# Nanobody variants against acetyl-coenzyme A synthetase from Stegodyphus dumicola

Target sequence: MQHPAVHEVAVVGAPDPLRGAKVKAYVVLQDGWEATETLVRELQQHAKRLTAPYKYPREIEFVHTLPKTFSGKVKRDILRKHAENGEGSWE

Starting nanobody, numbered sequentially like the target: DVQLVESGGGVVQPGGSLRLSCVASGYDIRLLTVGWYRQAPGKEREKVAHIYSGGNTKYADSAKGRFTISRDESKNTVYLQMNSLRPEDTAAYYCRALDIQNANSYWGQGTLVTVSS

Folding the sequences together gives this model.
Amino acid sequence: MQHPAVHEVAVVGAPDPLRGAKVKAYVVLQDGWEATETLVRELQQHAKRLTAPYKYPREIEFVHTLPKTFSGKVKRDILRKHAENGEGSWE
Amino acid sequence: DVQLVESGGGVVQPGGSLRLSCVASGYDIRLLTVGWYRQAPGKEREKVAHIYSGGNTKYADSAKGRFTISRDESKNTVYLQMNSLRPEDTAAYYCRALDIQNANSYWGQGTLVTVSS
């Protein structure tokens, strides 16, 4: 997801009661951008224009940092567990 | 390691307001997704609102327009401002934190809200 507001993004599958799974994005914002619901909708619309309608992130969580290994690789297993523990999110 | 202490519950008349506080210790609240849950007698616990670690928020339909979740990073505290309270909002309210670094979750012990005429 290339957008001026996005510094870093990690995308994982997350549980969804209606569909079994959904796309969730964890986004670190560039300096000077505010974590607003308007920005969430803007990023979703941006992603929706660039991919199939059901592949865009249905949930966006802004974070200050992503969990990483010592080598700098994003720990996607941690993000999946985080998303699972947030089961019941509102989309 | 993370401890959450809720406060601000009480008895209020319908139409009244309450502000719940959740004070976190042992961890920086900017690294936590924090949510408010509630459980009325005989009902399942339900999500009310949450604030993601980066600051964006979500609300249950039952809370939207009446409740506001916010945080004060200098006090390591998350708030739930509850306006236009109704008898059906009567419940024990619980704070829950979820850590992005390890996916662990933590619960507070709860604060009771009673809305009655």

All structures and binding outcomes here were predicted by computation, not measured.

## Arg30Asn + Ser53Arg

The complex bearing Arg30Asn + Ser53Arg was predicted to be far looser than that of the template (the best design so far, here the starting nanobody). Arg30 in CDR1 had grazed the target's His64, and the backbone of Ser53 in CDR2 had hydrogen-bonded to it. The variant could not be placed reliably. A bulky arginine at 53 may have crowded this loop of the target, but neither swap was isolated.

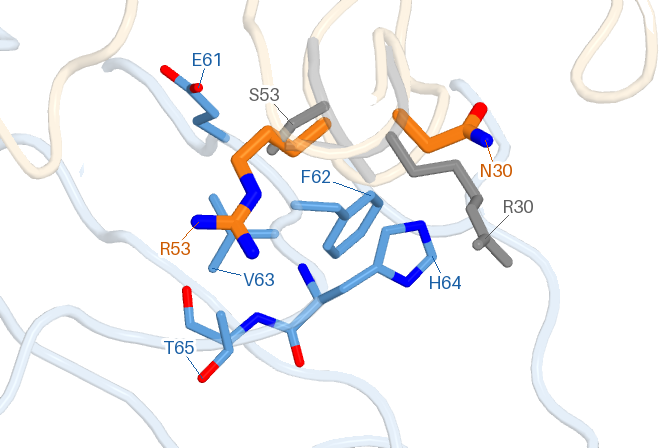
Arg30Asn + Ser53Arg overlaid on the template's pose near target Phe62 and His64, with old side chains gray, new ones orange and target residues blue. Here and below, any dashes link polar atoms that lie close in one sampled model; the text goes by what most predictions agree on, which may be fewer bonds.

## Thr33Ile

Against the template, Thr33Ile was judged far worse in predicted binding. Thr33 in CDR1 had hydrogen-bonded to Glu61 on a target strand, and no dependable pose emerged without it. Isoleucine sets a larger, hydrocarbon-only side chain beside that carboxylate, probably a poor match.

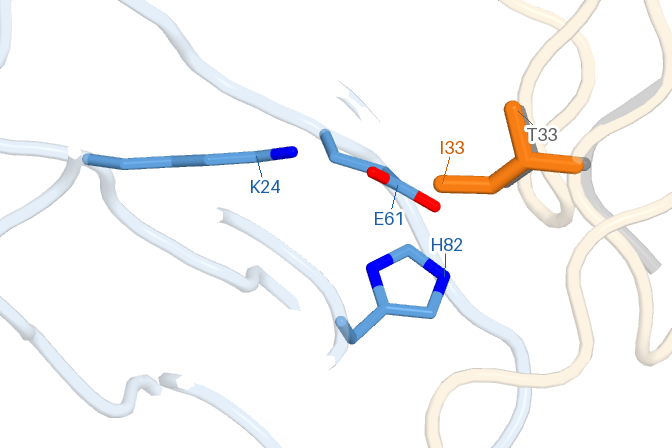
Thr33Ile overlaid on the template's pose near target Lys24, Glu61 and His82.

## His50Ile

The target was predicted to associate about as readily with the His50Ile variant as with the template. Both side chains at this CDR2 position rested against the target's Trp90. Elsewhere, binder Tyr37 and Lys58 gained contacts, Lys47 changed backbone partners and Ser53 lost its hydrogen bond. The template kept histidine.

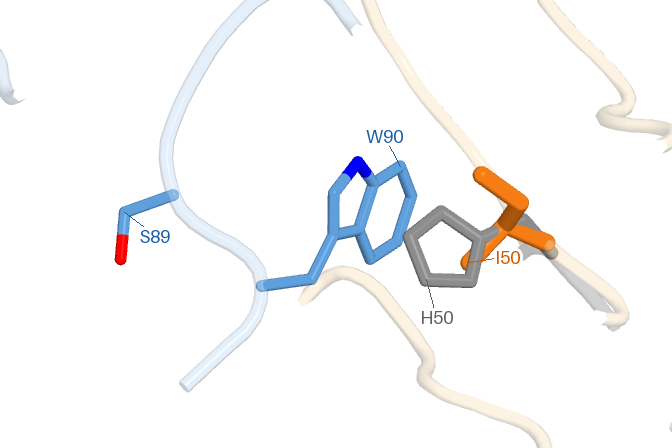
His50Ile beside target Ser89 and Trp90.

## Thr33Ser + Asn56Glu

With Thr33Ser + Asn56Glu, predicted binding deteriorated sharply, leaving no trustworthy pose. Asn56 in CDR2 had touched the target's Val40 and Phe62 and hydrogen-bonded to the backbone of Ile60 and Phe62. Glutamate lacks the amide's hydrogen-bond donor and brings negative charge near the target's Glu37. Serine keeps the hydroxyl at 33 but drops a methyl, so either swap could have contributed.

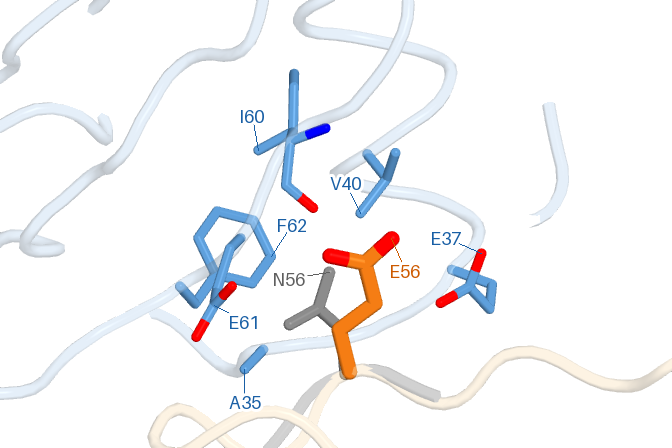
Asn56Glu overlaid on the template's pose near target Glu37, Ile60 and Phe62.

## Ile100Met

The modelled complex bearing Ile100Met was about as tight as the template's. Ile100 in CDR3 sat in a largely hydrophobic patch formed by the target's Tyr26, Val63, Leu79 and His82. Flexible methionine kept these contacts and reached the target's Pro67, which binder Gln101 ceased to touch. Isoleucine stayed.

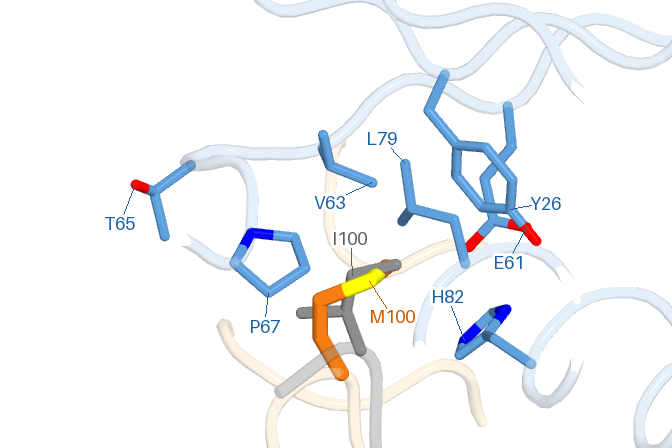
Ile100Met among target Tyr26, Val63, Pro67, Leu79 and His82.

## Gly55Leu + Asn56Gln

Predicted binding of the Gly55Leu + Asn56Gln variant was judged better, and it became the template. In CDR2, Gln56 preserved the hydrogen bonds to the target's Ile60 and Phe62 backbone, left Val40 and added a bond to Glu37. Leu55 merely brushed the target's Ala35.

Binder Lys58 also formed a salt bridge with target Glu37, and Ser53 now bonded to the backbone of target His64, while binder Lys47 and Tyr52 each lost a hydrogen bond. The longer amide plausibly helped, but the credit belongs to the pair.

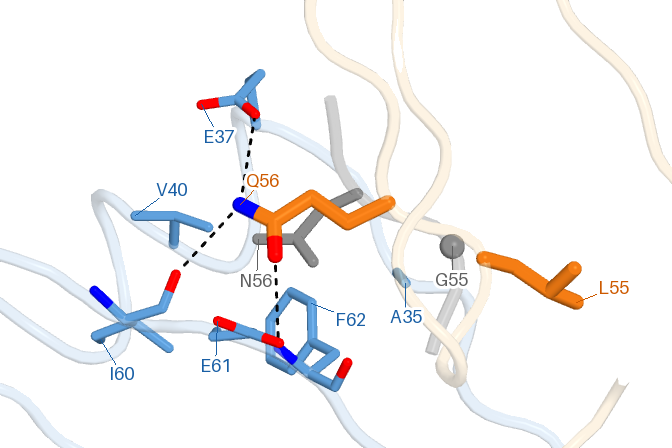
Gly55Leu + Asn56Gln near target Ala35, Glu37, Ile60 and Phe62.

## Arg30Pro

The Arg30Pro variant was predicted to associate less readily than the template. Arg30 had come to lie against the target's His64, which proline scarcely reached, and binder Gln56 lost its bond to target Glu37. Proline's short, rigid ring may have both reduced packing and constrained CDR1.

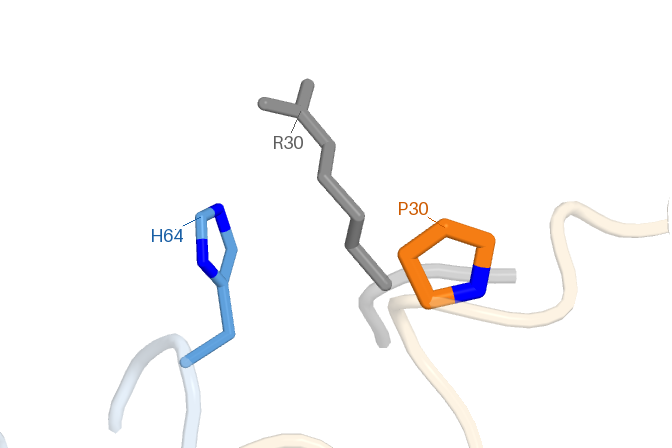
Arg30Pro beside target His64.

## His50Ile on the Leu55, Gln56 template

With His50Ile in this background, predicted binding improved, and the swap was carried forward. Histidine had contacted the target's Trp90, whereas isoleucine touched both Trp90 and Glu87, although the salt bridge from binder Lys58 to target Glu37 disappeared. The same swap had been neutral earlier, so its value apparently depended on the neighboring CDR2 residues.

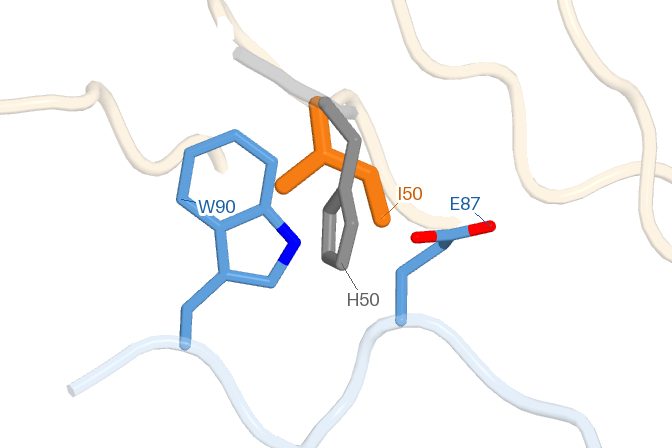
His50Ile beside target Glu87 and Trp90.

## Arg96Leu

The complex bearing Arg96Leu was predicted to be about as tight as the template's, so arginine stayed. Arg96 in CDR3 had hydrogen-bonded to the target's Asn85 backbone and formed a salt bridge with Glu87; leucine only leaned on Glu87. New bonds from binder Tyr37 and Tyr52 to the target's backbone may have compensated. Binder Thr33 also lost its bond to target Glu61, suggesting that this bond was not indispensable.

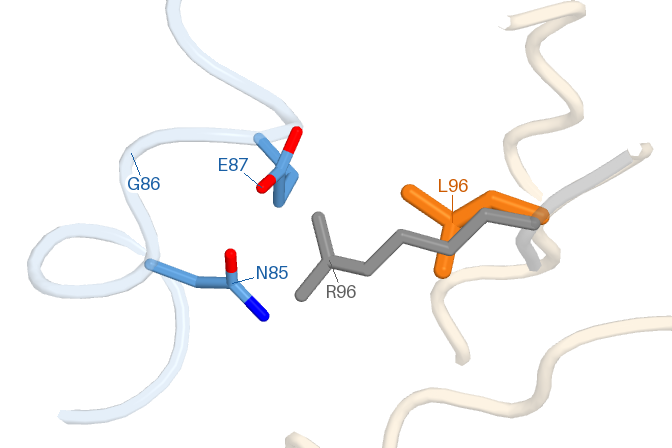
Arg96Leu beside target Asn85, Gly86 and Glu87.

## Gly54Ala + Tyr59Asn

Gly54Ala + Tyr59Asn was judged far worse than the template in predicted binding. Gly54 in CDR2 had made a backbone-to-backbone hydrogen bond with the target's Phe62. Alanine instead pressed against Phe62 and Val63, and binder Gln56 lost its own bond to the Phe62 backbone. Binder position 59 only skimmed target Trp90 before and after. The added methyl probably disrupted close backbone pairing, though it was not tested alone.

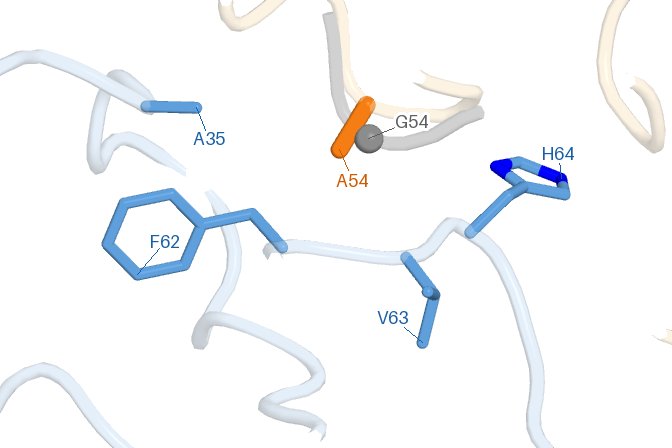
Gly54Ala near target Phe62, Val63 and His64.

## Leu31Ile

The target was expected to associate less readily with the Leu31Ile variant than with the template. Leu31 in CDR1 had lightly touched the target's His64 and Thr65, and isoleucine brushed only Thr65. Such marginal contacts do not explain the decline.

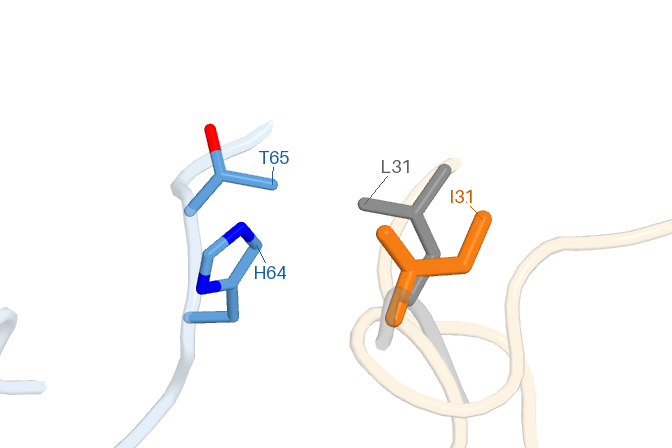
Leu31Ile near target His64 and Thr65.

## Ile100Leu

With Ile100Leu, predicted binding deteriorated relative to the template. Leucine retained all of isoleucine's partners and added the target's Pro67, just as methionine had without penalty. The contacts leave the difference unexplained, though leucine's branching may fit the patch less comfortably.

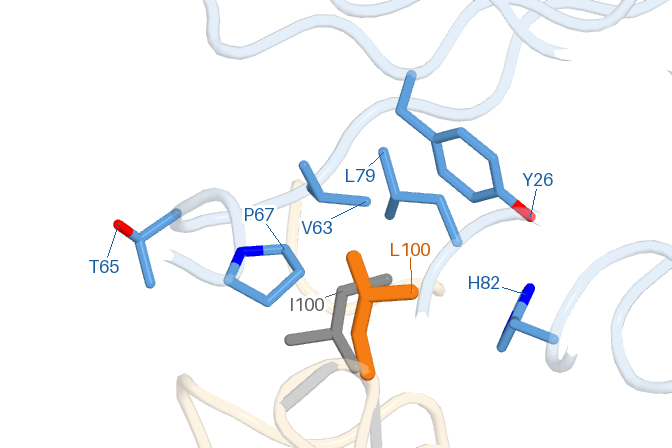
Ile100Leu among target Tyr26, Val63, Pro67, Leu79 and His82.

## Ile100Gln

The complex bearing Ile100Gln was predicted to be much looser than the template's, and its pose was uncertain. Glutamine resembles methionine in length but ends in a polar amide. Burying it against the target's Tyr26, Val63 and Leu79 would probably cost hydrogen bonds to water without replacing them.

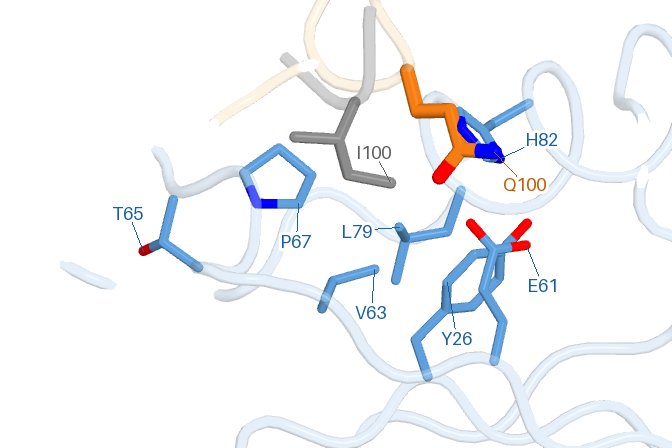
Ile100Gln overlaid on the template's pose near target Tyr26, Val63, Leu79 and His82.

## Ile50Val + Leu98Phe

Predicted binding of Ile50Val + Leu98Phe was judged worse than the template's. The smaller Val50 kept the target's Trp90 but lost Glu87. In CDR3, Leu98 had lain against target His82 and Asn85, whereas phenylalanine contacted His82 and Gly88. Binder Arg96 and Ala103 lost their bonds to target Asn85, and Thr33 its bond to target Glu61. The ring may have displaced CDR3 from the target's helix, but the swaps cannot be separated.

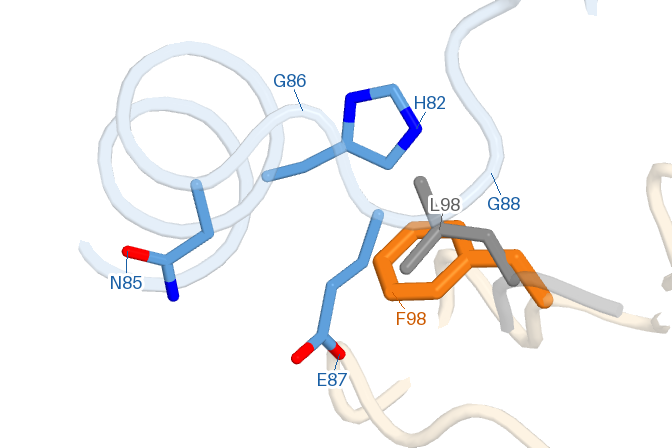
Leu98Phe near target His82, Asn85 and Gly88.

## Thr33Tyr

The Thr33Tyr variant was predicted to associate far less readily than the template and yielded no credible pose. Tyrosine has a hydroxyl, but carries it on a large ring, poorly placed to repeat threonine's bond to target Glu61. Together with the isoleucine result, this suggested limited room at binder position 33.

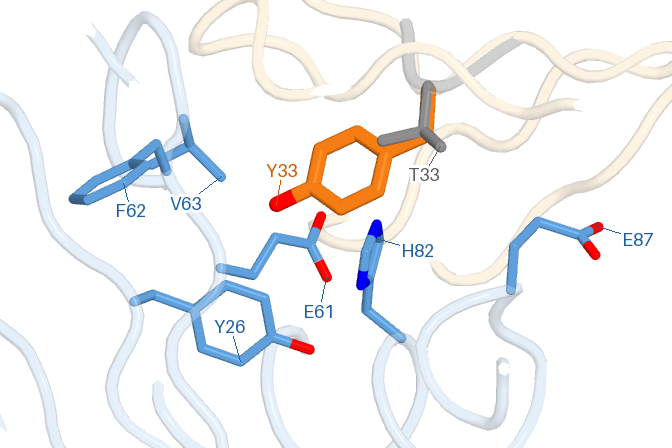
Thr33Tyr overlaid on the template's pose near target Tyr26, Glu61 and His82.

## Tyr52Ser

With Tyr52Ser, predicted binding improved, and the variant became the template. Tyr52 in CDR2 had rested on the target's Glu61. Serine kept that contact and added a hydrogen bond to the target's Phe62 backbone, probably because its hydroxyl sits close to the main chain. This apparently outweighed the loss of binder Tyr37's bond to target Glu87 and Gln101's contact with target Pro67.

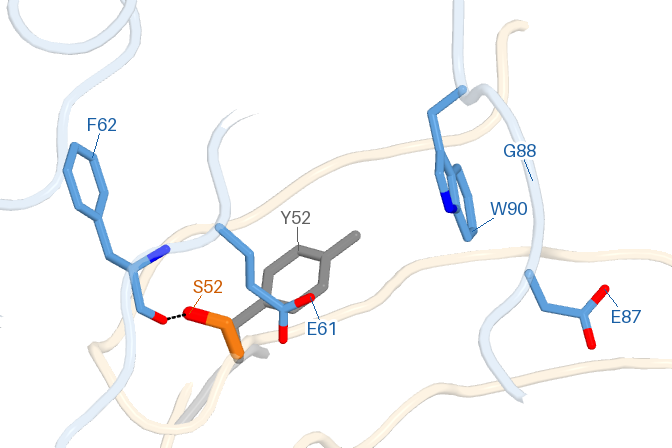
Tyr52Ser near target Glu61 and Phe62.

## The resulting design and what the target favors

The best design combined His50Ile, Tyr52Ser, Gly55Leu and Asn56Gln, all in CDR2. It had a confidently modelled interface and far better predicted binding than the starting nanobody.

Final sequence: DVQLVESGGGVVQPGGSLRLSCVASGYDIRLLTVGWYRQAPGKEREKVAIISSGLQTKYADSAKGRFTISRDESKNTVYLQMNSLRPEDTAAYYCRALDIQNANSYWGQGTLVTVSS

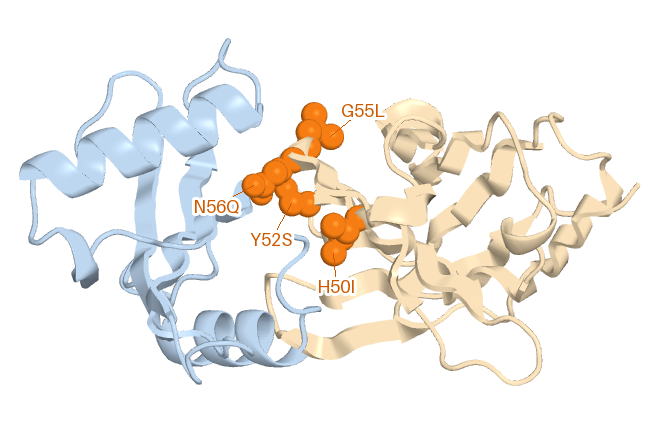
The final complex, with the target pale blue, the binder pale orange and side chains differing from the start as orange spheres.

Along the target's Ile60 to His64 stretch, the predictions favor close hydrogen bonding to the backbone, supplied by binder Ser52, Ser53, Gly54 and Gln56 (introduced with Leu55). Beside target Glu61, they favor a compact threonine at binder position 33.

The patch around target Tyr26, Val63 and Leu79 favors isoleucine or methionine at binder position 100. Binder Leu98 and Ala103 rest on the nearby helix, and Ile50 suits target Trp90 once Leu55 and Gln56 are present. Binder Arg30 and Leu31 are worth keeping, while position 96 tolerates leucine in place of arginine.

The predictions disfavor larger residues at binder position 33, glutamine or leucine at 100, proline at 30 and isoleucine at 31. Arg53, Ala54, Glu56 and Phe98 also warrant caution, although each was tried only alongside another swap.